Researcher: This site asks a binder to cover a greasy stretch of helices while also accommodating the charged and polar groups alongside it. The target is a pentatricopeptide repeat-containing protein from the grasses (Poaceae), and the binder is a 75-residue helical miniprotein.

Target sequence: MAFSASAAALLALPFPSSSSDDSDEFKPLSAPTVPEPVPASPPPPQQRRQRQWLNLERDCNVEMKALARAGDVDEVVDLFAELRRRFAAGAGVAPNVLCYNTLLSALADAGRVQEVGGVFEEMREWGVAPNVSTLNILVKVHAFRASNFEAAYDVIRQMQGLGVEPDVGTYSTLITGLCRAGRLDEAWGLLESMVEEGCLPMVHTYTPIVQGYCREGRIHEAMELMDGMERVGCPPNVVTYNVLIRALCDHARFDEVEQVLVDSSTKGWKPTVVTYNTYMHGLCKEGMVNEALKQLDVMRAEGLDPTAFTLSIILNCLCHNSMISEAISYLERSTALNLCAGVVAYNTVMSRLCDMGRWPGVLKLMTDMIKKG

Starting binder: MEEEIERRLQGTSSGKREFLQDLMAEFYQLYKKEVKEELDDSDDEDDDDLIEILAESPDDLKSMFVRIIKYYLNN

Folding the sequences together gives this model.
């Protein structure tokens, strides 16, 4: 059975209109929703310093998030340690759940799993109540980094004991982890549990399962799931379709890619640059260079501008198919073709010329890129 | 430009080395600038193809530079 009976039953359920509250999915904590106990030790020493530290704490969390986005995890740790040190000296306010969650998330994304556990224990010891965001970070650590789903379920049970219930994000994180680990039957079981608990699946809940089917070569099941998503009022989006298109390309099923693209307007989605890049890359891997170049033209006719990545796909394709002269021609004509040929594109062709021992060609391209600036 | 390149490559070994090193340093600066801009501007989507292309390492570029220098200094 390509599509389980349990999944069909779940997809047949009416879709509540909770989508009208998407702005409420992440209710900003206009105040902490979990009371933050203040440590019993002495309060901040002066009101003037208290007001200064309140602004500093807000600024610190904003700065911690910025550092985390930049990948500066050690700086996030250092900033949090300074905030904690100031509070211990009586010169500030205690770190709140937002600061802890920012630190936990940064450590989790960096793969620093033992530090995540230590920070969570500290959070508990200082009486900072975890929330559902805390739960989702911890679940993500166990599901993605350790592939230890029993530990993830234990965290959920522990947090339920603290009054923190799993949400759509919790289930979607677990489902994604299970799908990445190839445990699709368990992902379906969790989807059933999610619905039974009153959490309504969303597109990003289903898409990992579609991708899981695609990774196993079970494209028919992926398509059946996507049809089921439409029936329950949760239509696939461009991300879901790009997953399917990539899978079709991997199996050289390009006629079906064309049909998916033709049907896009009736299905309510619009191809993007990523869609066409995926398709062109698939064609190139099969040596279908002319067809890939046709898709570049189609992409431009649809008003989508090729990116540096698009050009890199084409140049790699030409180089790997022994069409180095055509690749050089594309670089030379790139401005006239409204292609943004950067140094990465030049390096792609130069690297191939280097492997072929065509040193004067390498130097010519290098100087052409420098001249271009 | 090709004429200038040919002229500089017919000089002494020291002159050739200096020319090639200057050229490669200039190209490397453009490479670093563009890679930094692409990483700063990219949406963090799960696009393995983009990651593969942008993960071209500085070691691969350095290896190419060394091979070019060896060729022209030995020939």
């Amino acid at each position: 059975m390509a599509f389980s009976a349990s999944a069909a039953a779940l997809l047949a359920l009416p879709f509540p209109s909770s989508s009208s509250d998407d702005s409420d999915e992440f209710k900003p904590l206009s105040a902490p929703t979990v009371p933050e106990p203040v440590p019993a030790s002495p309060p901040p020493p002066q009101q003037r310093r208290q007001r200064q530290w309140l602004n500093l704490e807000r600024d610190c969390n904003v700065e911690m998030k910025a550092l985390a986005r930049a990948g500066d995890v050690d700086e996030v740790v250092d900033l949090f340690a300074e905030l904690r040190r100031r509070f211990a000296a009586g010169a500030g306010v205690a770190p709140n759940v937002l600061c802890y969650n920012t630190l936990l998330s940064a450590l989790a994304d960096a793969g620093r799993v033992q530090e995540v556990g230590g920070v969570f224990e500290e959070m508990r010891e200082w009486g900072v109540a975890p929330n559902v965001s805390t739960l989702n970070i911890l679940v993500k650590v166990h599901a993605f980094r350790a592939s230890n789903f029993e530990a993830a379920y234990d965290v959920i049970r522990q947090m339920q004991g603290l009054g923190v219930e799993p949400d759509v994000g919790t289930y979607s994180t677990l489902i994604t982890g299970l799908c990445r680990a190839g445990r699709l039957d368990e992902a379906w079981g969790l989807l059933e549990s999610m619905v039974e608990e009153g959490c309504l699946p969303m597109v990003h809940t289903y898409t990992p399962i579609v991708q899981g089917y695609c990774r196993e070569g079970r494209i028919h099941e992926a398509m059946e799931l996507m049809d089921g998503m439409e029936r329950v009022g949760c239509p696939p989006n461009v991300v879901t379709y790009n997953v399917l298109i990539r899978a079709l390309c991997d199996h050289a099923r390009f006629d079906e890619v064309e049909q998916v693209l033709v049907d896009s307007s009736t299905k309510g989605w619009k191809p993007t640059v990523v869609t066409y890049n995926t398709y062109m890359h698939g064609l190139c891997k099969e040596g279908m260079v002319n067809e890939a170049l046709k898709q570049l033209d189609v992409m431009r006719a649809e008003g989508l501008d090729p990116t540096a990545f698009t050009l890199s796909i084409i140049l790699n394709c030409l180089c790997h198919n022994s069409m180095i002269s055509e690749a050089i021609s594309y670089l030379e004509r790139s401005t006239a073709l409204n292609l943004c040929a950067g140094v990465v594109a030049y390096n792609t062709v130069m690297s191939r010329l280097c492997d072929m021992g065509r040193w004067p060609g390498v130097l010519k391209l290098m100087t052409d890129m420098i001249k271009k600036g | 430009m090709e004429e200038e390149i040919e002229r500089r490559l017919q000089g002494t070994s020291s002159g050739k080395r200096e020319f090639l090193q200057d050229l490669m340093a200039e190209f490397y600066q453009l490479y670093k600038k563009e890679v930094k801009e692409e990483l700063d501007d990219s949406d963090d989507e799960d696009d393995d193809d983009l990651i593969e292309i942008l993960a071209e390492s500085p070691d691969d570029l350095k290896s190419m530079f060394v091979r070019i220098i060896k060729y022209y200094l030995n020939n």

Modeller: Every structure and outcome here is a computed prediction, not an assay measurement. At the start, binder L23, F27 and L30 in helix 2 cover the patch around target M366 and I370. Helix 3 runs from target R246, past F309, to W359.

Researcher: Each variant builds on the best design so far, the baseline. What does E45P+I51K do?

Modeller: Predicted affinity rises, making this the baseline. Neither helix 3 position holds a steady target contact before or after, so the contacts offer no direct explanation. Elsewhere, binder D48 gains a salt bridge to target R246 and binder L54 meets target V344, while binder R67 loses a hydrogen bond. Proline may suit the beginning of the helix, but neither substitution is isolated.

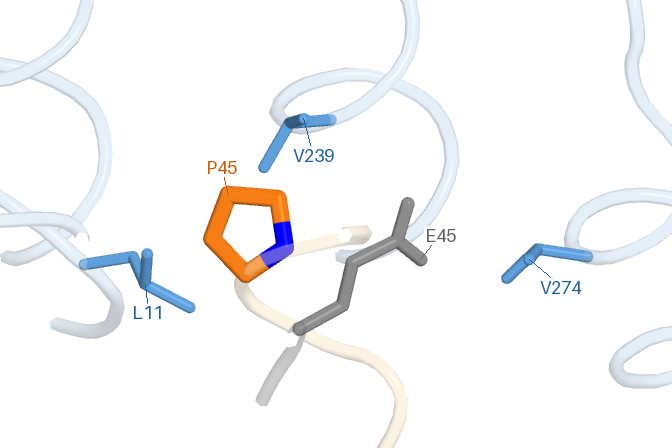
Binder E45P near target L11, V239 and V274, with the old side chain gray, the new one orange and target residues blue. Dashes in these pictures mark polar contacts in a single prediction; the description keeps to bonds found in a majority of the models.

Researcher: And F65K+Y71H?

Modeller: The pair is predicted to impair binding severely and is dropped. In the baseline, binder F65 lies against target M366, and binder Y71 against target W359. The variant cannot be placed reliably, so its contacts are unknown. Burying lysine's charge in a nonpolar patch is a plausible cost, though either substitution could contribute.

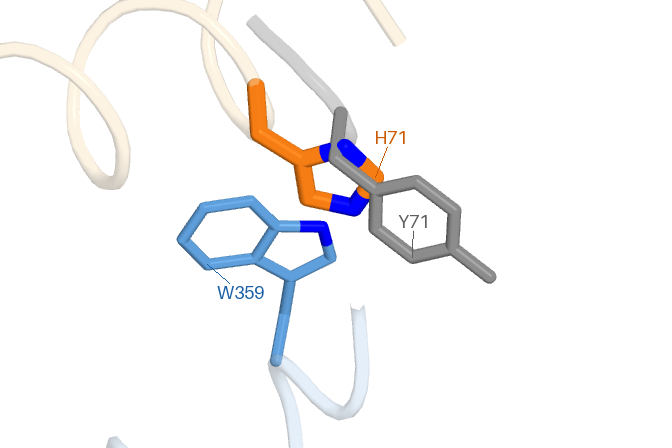
Binder Y71H beside target W359.

Researcher: What about D40E+Y71H?

Modeller: This is predicted to be neutral, so the baseline stays. Binder loop residue D40 only grazes the target, and E40 finds no steady partner. Binder H71 still lies against target W359 and adds a hydrogen bond to it. Histidine thus seems tolerated, which points to F65K as the likelier problem in the previous variant.

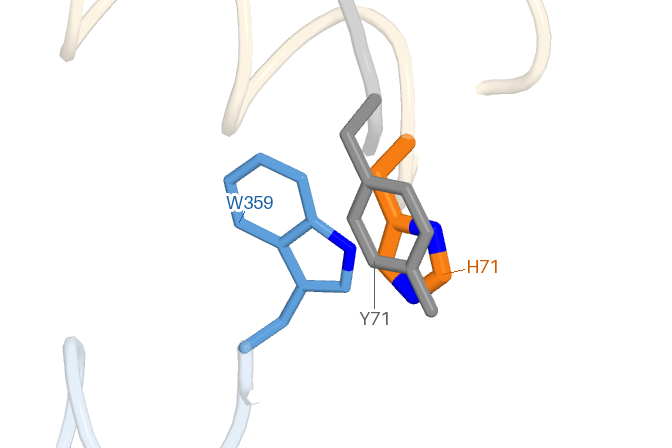
Binder Y71H with target W359.

Researcher: How does E26K+D46N+D48E+Y71H fare?

Modeller: The modelled interface improves, and all four are carried forward. Binder N46 touches target N242 and R246 and hydrogen-bonds to the N242 backbone, whereas D46 had no steady contact. Binder E48 loses the salt bridge that D48 made. Binder K26 keeps the contact with target I370, and binder H71 again hydrogen-bonds to target W359. The new amide contacts may help, but the binder also shifts, and no single substitution can take the credit.

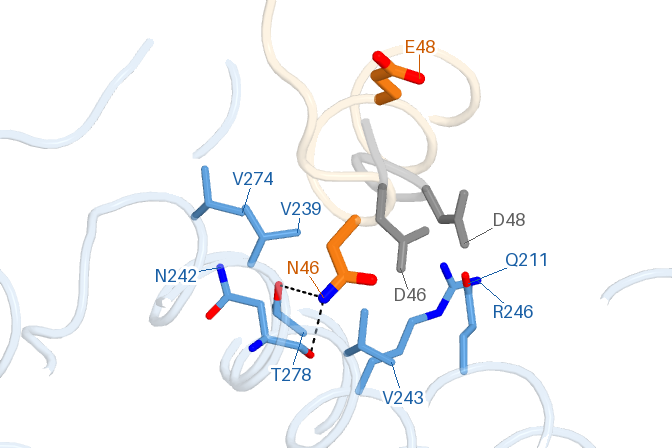
Binder D46N+D48E among target residues including Q211, N242 and R246.

Researcher: What happens with E56D+Y72I?

Modeller: Predicted affinity falls sharply, and the baseline stands. Binder E56 was hydrogen-bonded to target N347, while binder Y72 covered target W359 and L363. No dependable arrangement emerges for the variant. Aspartate may be too short for that bond, and isoleucine may not replace the broad aromatic face, but the effects cannot be separated.

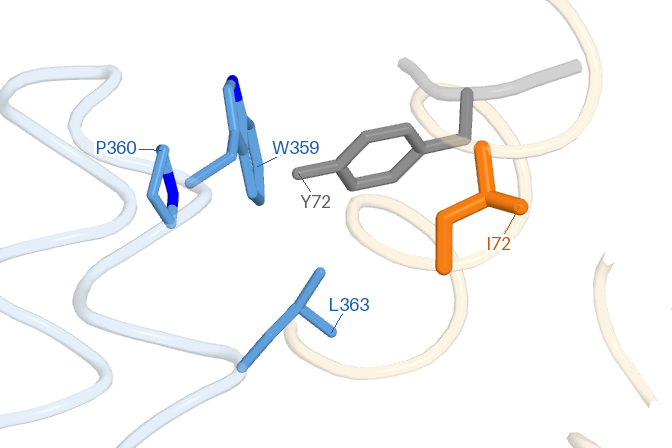
Binder Y72I near target W359, P360 and L363.

Researcher: And K26V+R67Y?

Modeller: That is predicted to be strongly deleterious, so neither is kept. Binder K26 touched target I370. Binder R67 rested against target C354 and W359, hydrogen-bonded to the C354 backbone and formed a salt bridge with D355. The new complex is too uncertain to read, but tyrosine cannot supply that charge pairing, which may explain part of the loss.

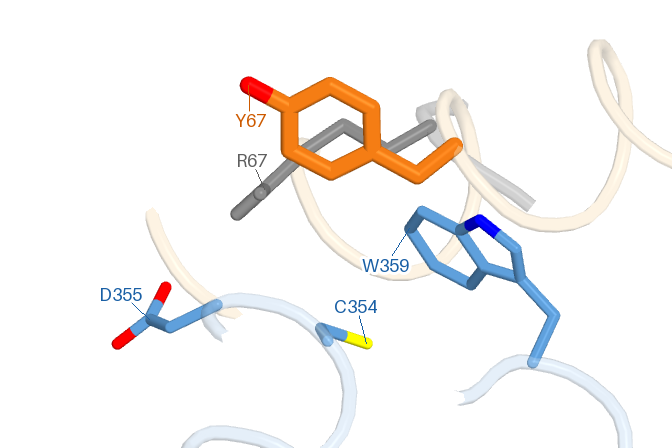
Binder R67Y beside target C354, D355 and W359.

Researcher: What does Y31L+E34H do in helix 2?

Modeller: The modelled interface deteriorates badly, leaving the baseline unchanged. Binder Y31 touched target V343, and binder E34 hydrogen-bonded to the backbone of target V343 and V344. A carboxylate suits exposed backbone NH groups, and histidine may replace it poorly. That remains an inference, since the variant has no trustworthy placement and also loses the tyrosine ring.

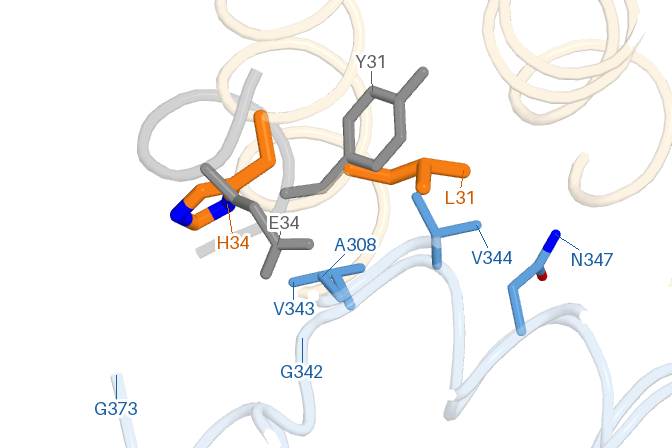
Binder Y31L+E34H near target residues including G342, V343 and V344.

Researcher: How about M24F+P58A?

Modeller: It is expected to enhance affinity and becomes the baseline. Binder M24 only brushed target M366, whereas F24 settles against it, and aromatic rings generally pair well with methionine. Binder position 58 has no steady contact either way, but replacing a mid-helix proline may regularize helix 3. Either could help. The binder also repositions, with its E48 gaining a salt bridge to target R215.

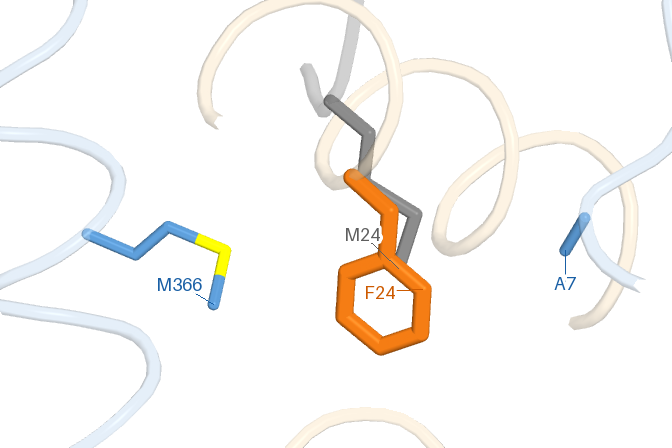
Binder M24F with target A7 and M366.

Researcher: What comes of D49L+I53F?

Modeller: Predicted affinity rises, and both join the baseline. Binder D49 had a salt bridge to target R246 and hydrogen bonds to T278 and H281. L49 gives those up and nestles against target T278, H281 and F309. Binder I53 touched target H281 and F309, while F53 reaches F309, S312, N316 and V344. Fuller nonpolar coverage around F309 may outweigh the lost polar bonds, although the binder moves too, and its D43 gains a salt bridge to target K140.

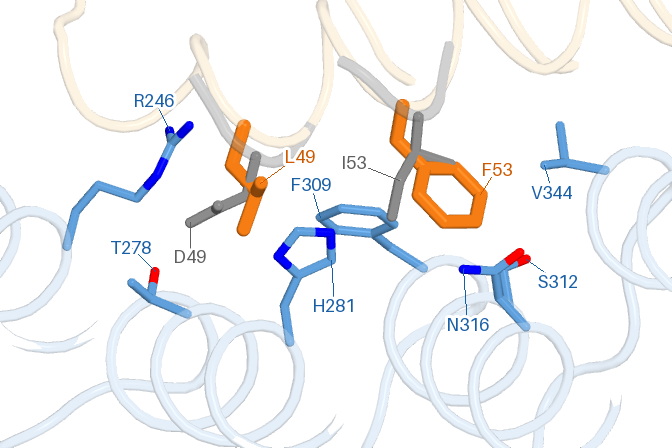
Binder D49L+I53F among target residues including T278, H281, F309 and V344.

Researcher: And D41E+E48G+L50Y+F53H?

Modeller: This set is expected to reduce affinity and is left behind. Binder G48 loses the glutamate's hydrogen bond to target Q211 and salt bridge to R215, and binder H53 no longer reaches target N316. Binder Y50 touches target F309 as leucine did, while binder position 41 still has no steady partner. Lost bonds, a more flexible helix and a smaller, more polar ring could all contribute.

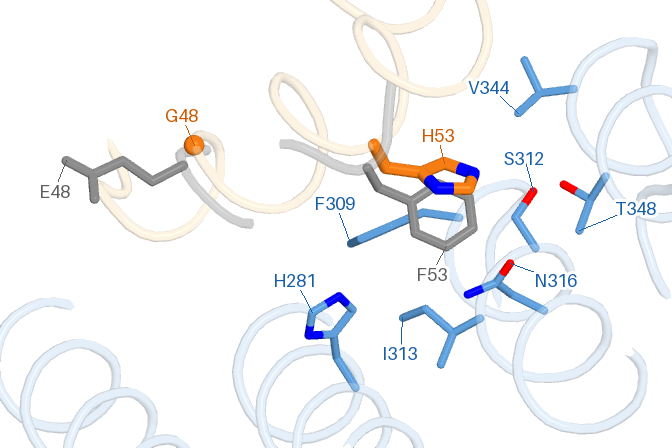
Binder E48G+F53H, with target residues including F309, S312 and N316.

Researcher: What about Y28G+S57E?

Modeller: Predicted affinity drops steeply, so the baseline holds. The local contacts do not explain it. Binder position 28 has no steady partner either way, and binder E57 retains serine's hydrogen bonds to target N347 while adding one to T348. Some contacts elsewhere disappear, including the salt bridge to target K140.

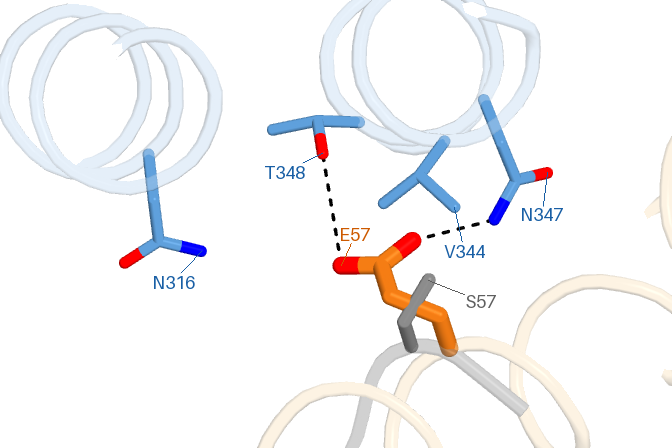
Binder S57E near target N316, V344, N347 and T348.

Researcher: How does L23Q+Q29E compare?

Modeller: Predicted affinity is essentially unchanged, and the pair is not adopted. Binder L23 touched target M366 and I370. Q23 keeps I370 and hydrogen-bonds to target T367, perhaps offsetting the lost nonpolar contact. Binder position 29 makes no lasting contact with either side chain.

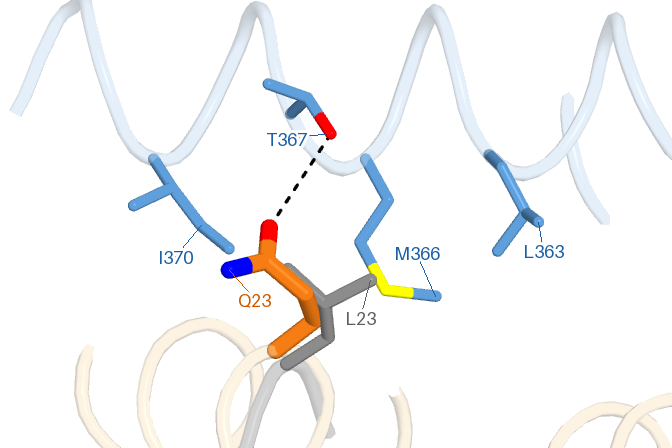
Binder L23Q beside target L363, M366, T367 and I370.

Researcher: And Y28G+Q29E?

Modeller: The combination is predicted to be neutral, and the baseline remains. Neither binder position engages the target steadily, before or after. Since glycine is tolerated here, S57E becomes the likelier cause of the loss with Y28G+S57E. A larger, charged side chain may fit poorly there despite its extra hydrogen bond.

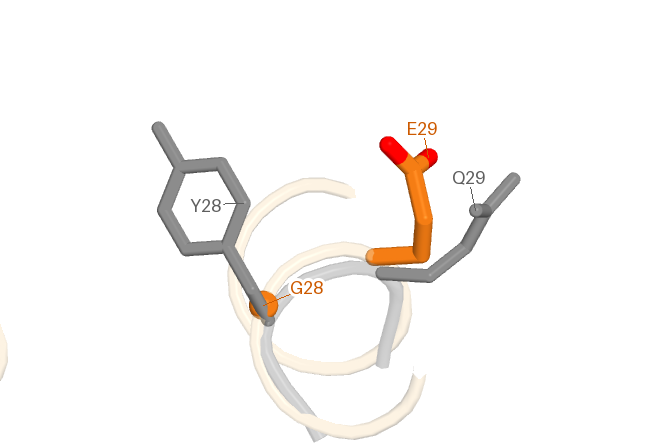
Binder Y28G+Q29E, with no target residue close enough to be drawn.

Researcher: Which design comes out best overall?

Modeller: The one carrying M24F+E26K+E45P+D46N+D48E+D49L+I51K+I53F+P58A+Y71H. It is predicted to bind far better than the start, and its interface is modelled with confidence.

Final binder: MEEEIERRLQGTSSGKREFLQDLFAKFYQLYKKEVKEELDDSDDPNDELLKEFLAESADDLKSMFVRIIKHYLNN

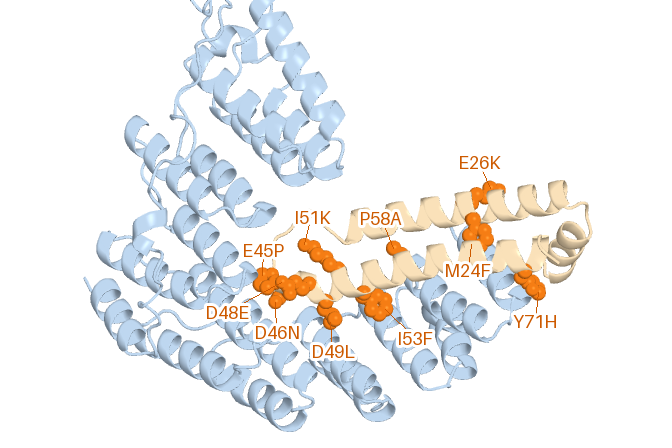
The whole final complex, with the target pale blue, the binder pale orange and side chains that differ from the start as orange spheres.

Researcher: So what does this target want from a binder?

Modeller: The predictions favor nonpolar and aromatic coverage of three patches: binder F24, F27 and L30 around target M366 and I370; binder L49, L50 and F53 around target F309; and binder I68 and Y72 against target W359 and L363. They also favor well-matched polar groups: binder E34 at the target V343 and V344 backbone, binder R67 at target D355, binder N46 at target N242, binder E48 at target R215, and the binder's small S57 at target N347.

Binder positions 23, 28, 29 and 71 appear to tolerate some change. Because substitutions come in groups, individual warnings are inferences, but the predictions argue against lysine at 65, glutamate at 57, and combinations that remove E34, R67 or Y72, or E48 together with F53.